# A nanobody against cytochrome b562

The target, cytochrome b562 from Bdellovibrionales: MRKFFALTLMTLTMVTTAAFAQDAGPAAGSLKHNMKEAGTLFKAIGATIADTTKNADNAQRAGQMADLFKLALNQTPDHLSEIPEAQRAEALKGYQEMIQKVIDHSLALQQAFLNNDNATAATIYKEMKELKSDGHDQYDP

The starting nanobody, numbered sequentially along its chain: QVQLVETGGGLVQPGGSLRLSCTASGFTVSSNFMTWYRQAPGKQRELVAVILSGNGDTNYTDSVRGRFTISRDNTKNMVYLQMNSLKPEDTAVYYCNVGGSFSWGQGTQVTVSS

Computed backbone of the complex, before any changes:
């Protein structure tokens, strides 16, 4: 129940399971693929975040993360029905708000790289790490 | 040199259909995230549709889900956007791009007259 709620945020950063796919029962591979790619992009940005010669590459990586998170926003976990009915709308809303924050941060990160503002990029990157950690703690106890 | 050329825009009545085409050169569309974005007058550019590299999974912004379909033809190195049940709010310049790109071509104008 709460595991799926948190796993949607966790699979954005850590887990590549097929359990969250909404498209058809076996579409779980597409969610797993997206989350693996998002994690790879995030790590690549972190590894070169202070290197201004990588800013164009990192701007593209940040934009690709935003595209992947927009895909996650449009997916509703199959196991939402395991949450008590009175809490389902609030749980879905919380998930969607968290994903939207990560999208907004990814786009802001892209803009920081385009402006060659690596100090702002580092701040946004740190905030994104905290967002992923907070979502994990809240939704995967 | 990477280039993307959008075609297929035009004037259409509400409820009508259009198919946009994107011809890519300098890279392989099947190996990349491909996107359609649009920019309405006075608004920021917004994501419309994506098709992922590899397995070709697709997704859409909520306002076009069920009406628009992104696809690709790997043999011709092209990406398409089939737009059905068009509404006046779909009026925009439509852009094809590699996912995460920050440079844009000229796009193709779609106008849905009310």

The site is mostly helical, with the target's polar Gln60, Gln64, Asp67 and Gln110 near its hydrophobic Leu68, Leu71 and Leu114. The nanobody meets it with all three CDR loops and some framework residues. Every structure and every effect on binding described here is computed rather than measured.

## CDR3 and CDR1 near Gln64 and Asp67

Suppose V98T/G99R were present. Would the nanobody be predicted to bind more poorly? Yes, more poorly. In CDR3, Val98 only grazes the target's Gln60, while the Gly99 backbone hydrogen-bonds to Gln64. The variant has no reliable docked position. A bulky arginine may crowd that close approach, though either substitution could be responsible.

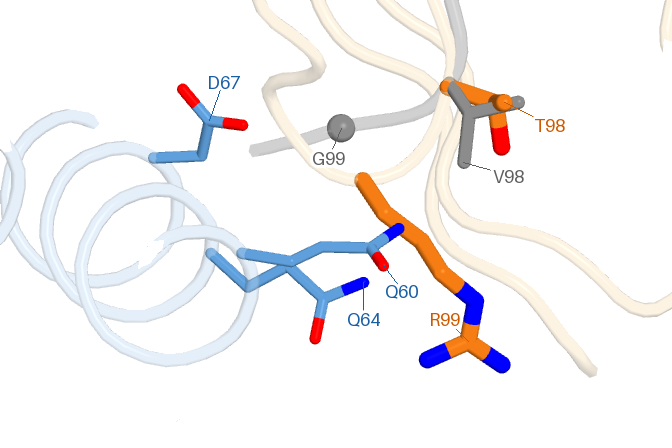
V98T/G99R laid onto the earlier pose near Gln60, Gln64 and Asp67, with old side chains gray, new ones orange and target residues blue. The close-ups each come from a single predicted structure, whose polar contacts are dashed; the text follows the consensus of the predictions, so the two can differ.

Determine whether predicted binding rises after T35L/G100V. No, it falls. Thr35 in CDR1 brushes the target's Asp67, and the backbone of Gly100 in CDR3 hydrogen-bonds to Asp67 and Gln110. The variant cannot be placed with confidence. Leucine offers the carboxylate no polar partner, and valine may push the CDR3 backbone away.

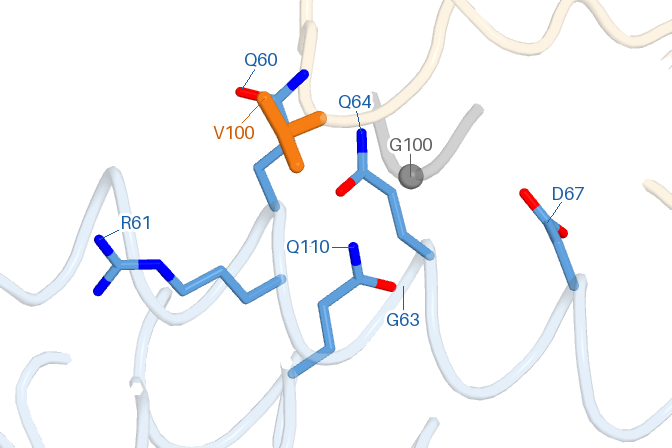
G100V laid onto the earlier pose, near the target's Gly63, Asp67 and Gln110.

How does F33L/G100N alter predicted recognition of the target? Recognition worsens. Phe33 in CDR1 rests against the target's Gln64 and Leu68, and leucine would offer a smaller surface. Asparagine could form hydrogen bonds at 100, but needs room that glycine does not. No clear binding arrangement emerges, and the two effects cannot be separated.

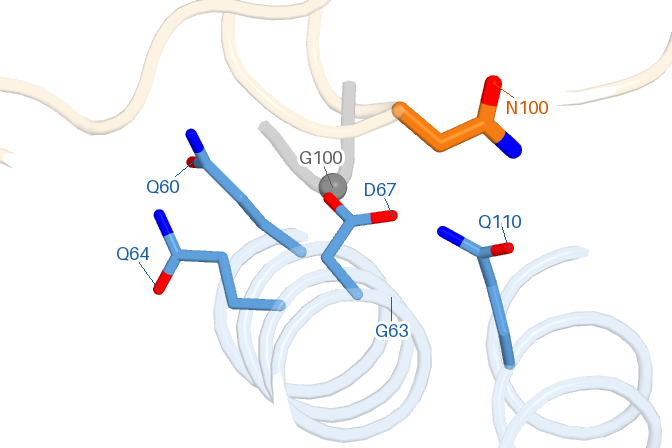
G100N laid onto the earlier pose, beside the target's Gln64, Asp67 and Gln110.

Is the V98T variant predicted to be a stronger binder than the best design so far? No, weaker. Threonine keeps valine's shape but swaps a methyl for a hydroxyl, and this alone leaves the docking uncertain. The faint contact of Val98 with the target's Gln60 does not explain the loss. Perhaps a hydrophobic side chain here supports the loop.

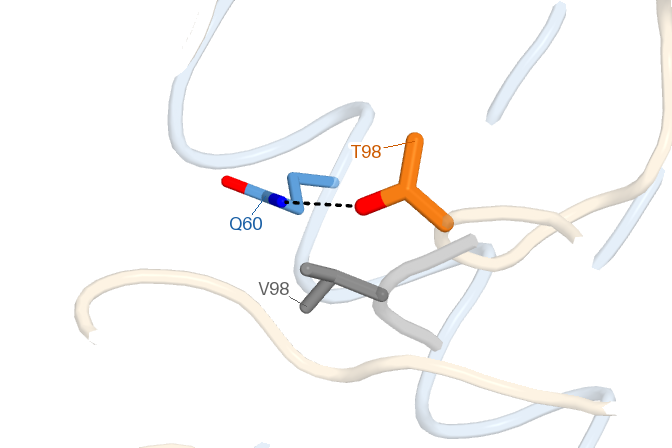
V98T beside the target's Gln60.

## CDR2 at Leu71, and the neighbouring loops

What happens to binding in the L52A variant? It likely goes down. Leu52 in CDR2 lies against the target's Leu71, as do the nanobody's Val50 and Asn59. With alanine, no dependable complex is modelled. A methyl group is probably too short to cover this hydrophobic patch.

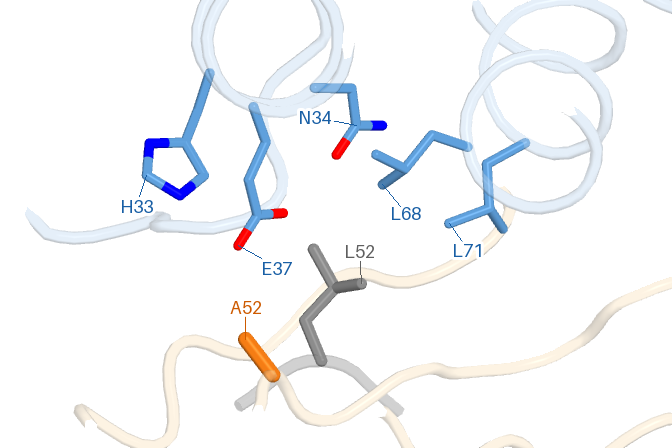
L52A with the target's Glu37, Leu68 and Leu71.

Suppose G100S/S101G were present. Would the model show a poorer binder? Yes, a poorer one. Ser101 has no lasting contact with the target, whereas Gly100 bonds through its backbone to Asp67 and Gln110. Shifting the glycine along by one position leaves the placement unresolved. Even serine may be too large at 100, or the loop may change shape.

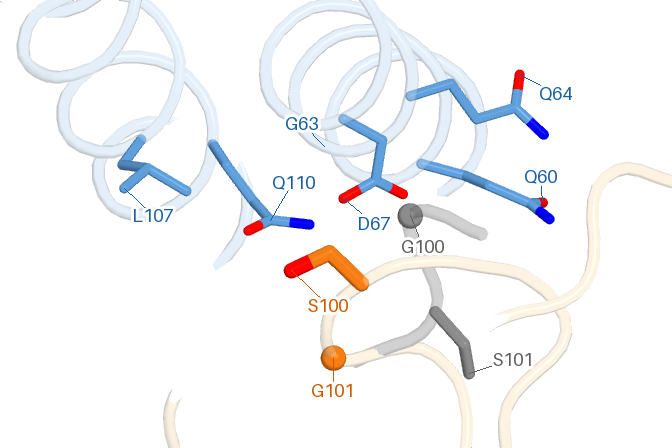
G100S/S101G laid onto the earlier pose, near the target's Gly63, Asp67 and Gln110.

Determine whether binding is expected to rise after F33V/F102D. No, it falls. The nanobody loses the ring that covers the target's Gln64 and Leu68, and the CDR3 ring that rests on Ala59 and Leu114. The variant finds no convincing fit. Valine has little reach and aspartate suits a nonpolar patch poorly, so both may contribute.

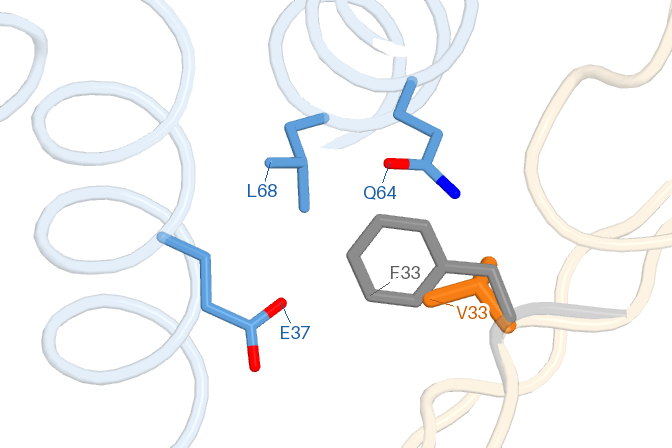
F33V laid onto the earlier pose, with the target's Glu37, Gln64 and Leu68.

How does V50I/G100L alter recognition in the model? Recognition worsens. Isoleucine adds a carbon where Val50 already meets the target's Leu71, and leucine adds much more bulk where Gly100 approaches Asp67 and Gln110. The docking becomes unreliable. Crowding at 100 would fit the earlier rounds, but V50I is not tested alone.

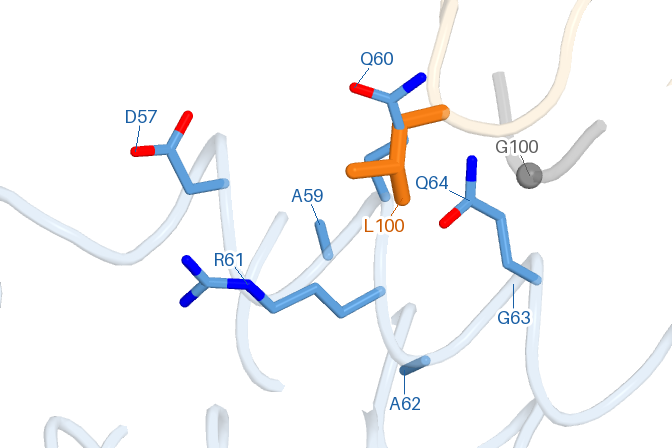
G100L laid onto the earlier pose, near the target's Ala59, Gln60, Gly63 and Gln64.

Is the N55D/G100S variant a stronger predicted binder than the best design so far? No, weaker. Asn55 in CDR2 makes no steady contact, while serine again replaces the glycine bonded to the target's Asp67 and Gln110. No trustworthy placement results. Serine at 100 has now fared badly with two different partners, which makes it the likelier cause.

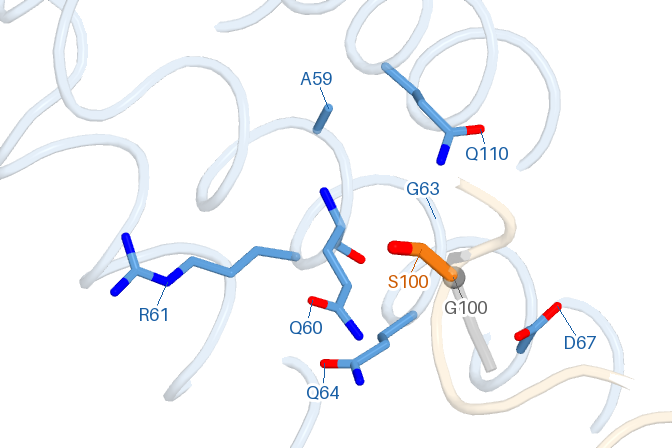
G100S laid onto the earlier pose, beside the target's Gln64, Asp67 and Gln110.

What happens to binding in the T35P/L52I variant? It likely goes down. Thr35 lightly touches the target's Asp67 and Leu52 sits on Leu71, but the variant's position cannot be established. Proline removes a backbone NH and may disturb the nanobody's strand, while isoleucine's earlier branch may fit the patch less well.

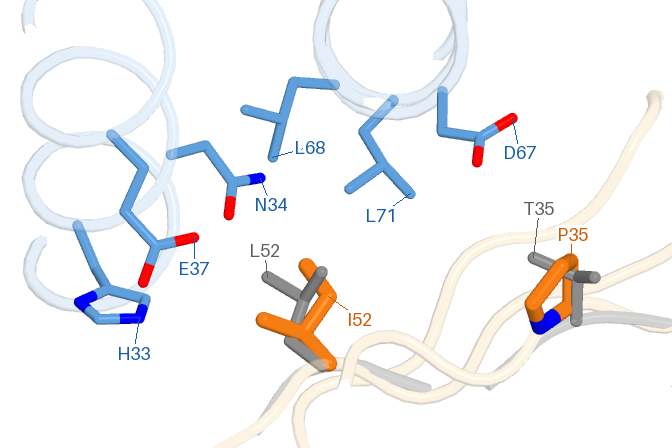
T35P/L52I laid onto the earlier pose, with the target's Asp67, Leu68 and Leu71.

## The loops facing Glu37 through Gln110

Suppose G100P were present. Would the nanobody be expected to become a poorer binder? Yes, a poorer one. The backbone hydrogen bonds from Gly100 to the target's Asp67 and Gln110 give way to an uncertain complex. Proline has no NH to donate and restricts the loop. Together with the other variants here, this suggests a need for glycine's small size and backbone freedom.

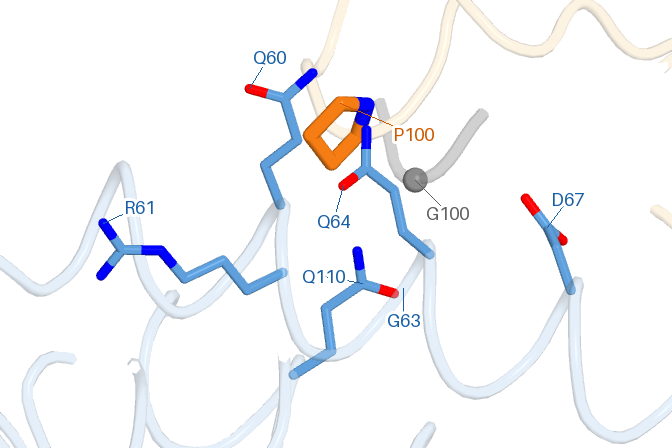
G100P laid onto the earlier pose, near the target's Gly63, Asp67 and Gln110.

Determine whether computed binding rises after L52M/V98L. Yes, it rises. Where Leu52 lay on the target's Leu71, Met52 lies against Glu37, and the nanobody's Asn59 gains contact with Gly29. Leu98, like valine, only skims Gln60. Methionine's long, flexible chain may let CDR2 settle differently, though neither substitution is isolated. Both are carried forward.

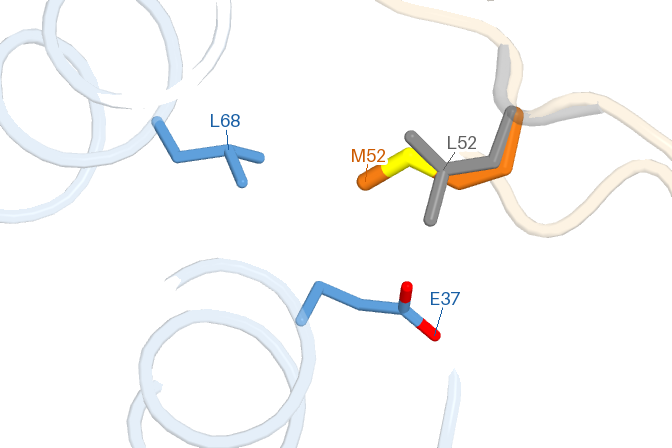
L52M with the old binder laid onto the new pose, near the target's Glu37 and Leu68.

How does F33M alter predicted recognition of the target? Recognition improves greatly. In the best design so far, Phe33 touches the target's Gln64, Asp67 and Leu68, and Met33 keeps those same partners. The new contacts appear elsewhere. The nanobody's Asn59 hydrogen-bonds to the backbone of the target's Ser30, framework Thr61 rests on Asn74, and framework Asp62 bonds to Asn74 backbone to backbone.

A pliable side chain may let the whole nanobody seat more closely than a rigid ring does. Leucine and valine, tried here only in pairs, are shorter and branched. F33M is kept.

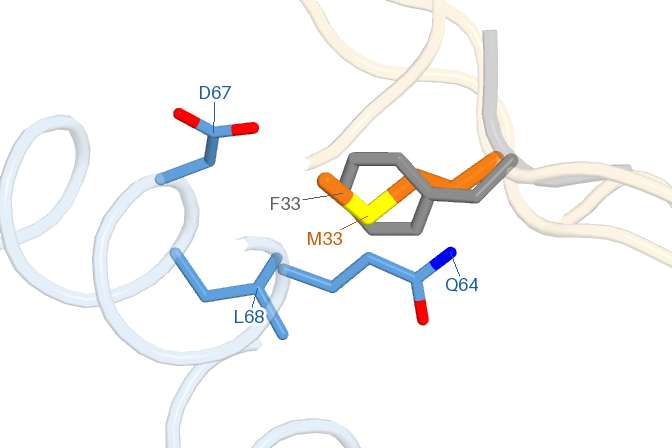
F33M against the target's Gln64, Asp67 and Leu68.

Is the N32T/T35N variant predicted to bind more strongly than the best design so far? Yes, more strongly. In CDR1, Asn32 only brushes the target's Gln60, whereas Thr32 hydrogen-bonds to Gln60 and Gln64. Likewise, the light touch of Thr35 on Asp67 becomes a hydrogen bond from Asn35. A hydroxyl suits the glutamine amides, and asparagine's longer reach plausibly brings a donor to the carboxylate. The pair is kept, with the credit undivided.

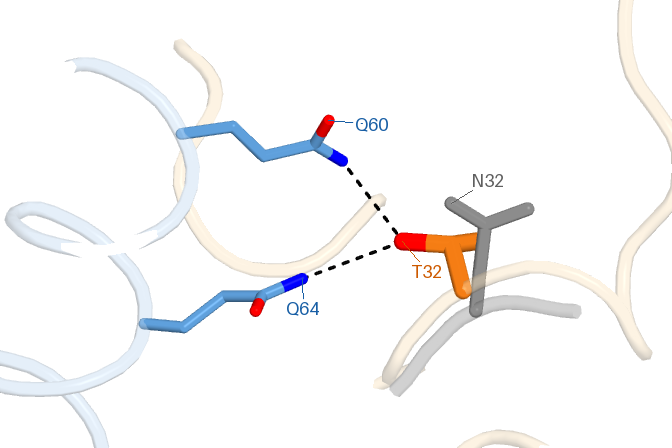
N32T beside the target's Gln60 and Gln64.

## CDR3 and the tip of CDR2

What happens to binding in the G99I/F102Y variant? It likely goes down sharply. By now the Gly99 backbone bonds to the target's Gln60, and Phe102 just grazes Gln110 and Leu114. The variant has no well-defined docking. As with arginine earlier, a side chain at 99 may obstruct the backbone's approach, although tyrosine's added hydroxyl could also matter.

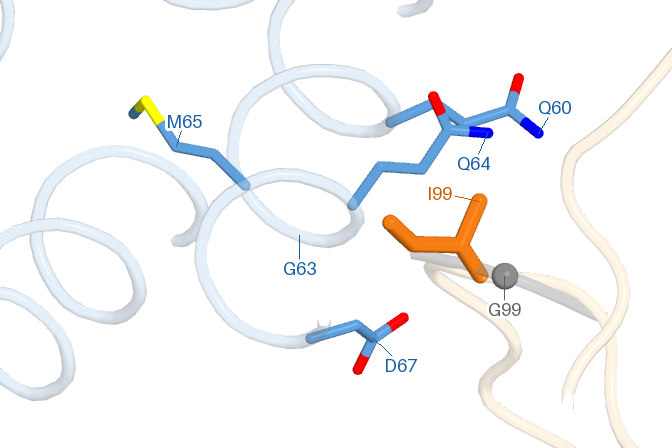
G99I laid onto the earlier pose, near the target's Gln60, Gly63 and Gln64.

Suppose N55D alone were present. Would the prediction be a poorer binder? No, about as good as before. Neither Asn55 nor Asp55 holds a steady contact with the target, so the added charge seems to matter little. This supports suspecting G100S in the earlier pairing, although the surrounding design has since changed. The substitution is not kept.

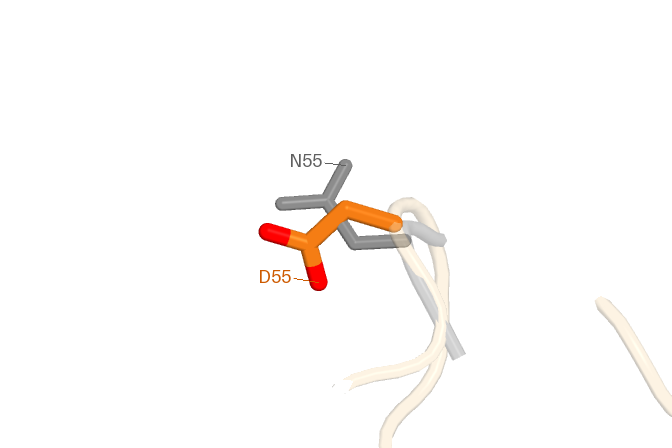
N55D, with no target residue close enough to be drawn.

Determine whether predicted binding rises after D57H/G100F. No, it falls steeply. The nanobody's Asp57 in CDR2 rests against and hydrogen-bonds to the target's His33, but also lies near the like-charged Glu37. Histidine could ease that repulsion, at some risk to the bond. Phenylalanine, however, puts a large ring where Gly100 meets Asp67 and Gln110, and no credible complex is modelled. Any benefit of D57H could be masked.

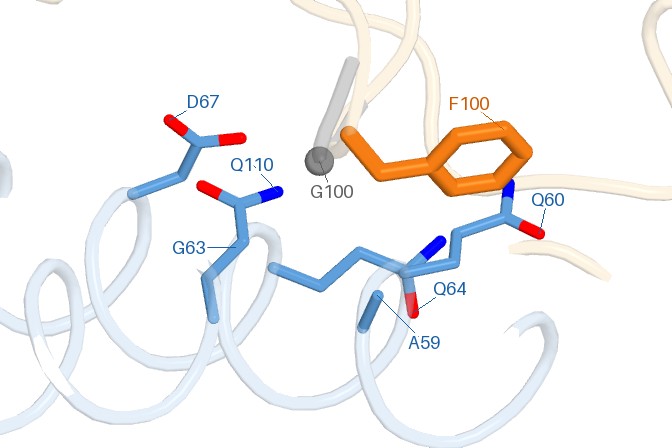
G100F laid onto the earlier pose, near the target's Gly63, Asp67 and Gln110.

## The whole interface

The best design overall carries N32T/F33M/T35N/L52M/V98L. It is predicted to bind far better than the start, and its interface is modelled with confidence.

Its sequence: QVQLVETGGGLVQPGGSLRLSCTASGFTVSSTMMNWYRQAPGKQRELVAVIMSGNGDTNYTDSVRGRFTISRDNTKNMVYLQMNSLKPEDTAVYYCNLGGSFSWGQGTQVTVSS

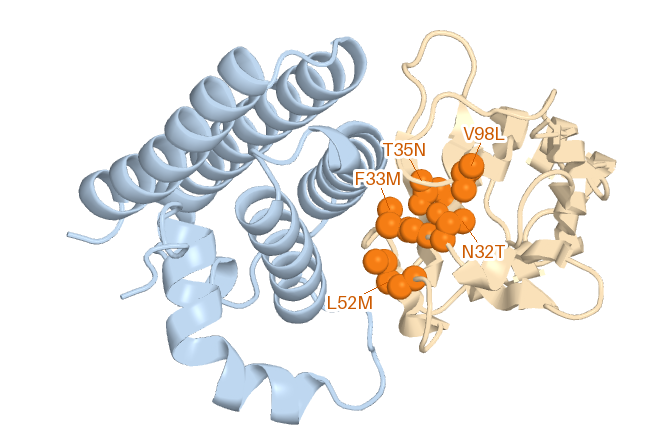
The final complex, with the target pale blue, the nanobody pale orange and the side chains that differ from the start as orange spheres.

Along the target's central helix, the predictions favor well-placed polar groups on the nanobody: Thr32 for Gln60 and Gln64, and Asn35 and framework Tyr37 for Asp67. They favor flexible methionines at 33, over the target's Gln64, Asp67 and Leu68, and at 52, against Glu37. The nanobody's hydrophobic Leu47 and Val50 cover the target's Leu71.

The modelled interface extends through the nanobody's Asp57, bonded to the target's His33, and through Asn59, Tyr60, Thr61, Asp62 and Arg65. These largely polar residues engage the target around Gly29, Ser30, Asn74, Gln75 and Thr76, often through backbone hydrogen bonds.

In CDR3, the predictions favor a hydrophobic residue at 98 and glycines at 99 and 100, whose backbones bond to the target's Gln60, Asp67 and Gln110. They argue against threonine at 98, alanine at 52 and replacing either glycine. Most of the glycine evidence comes from paired substitutions, but every variant that gives one up is predicted to bind worse.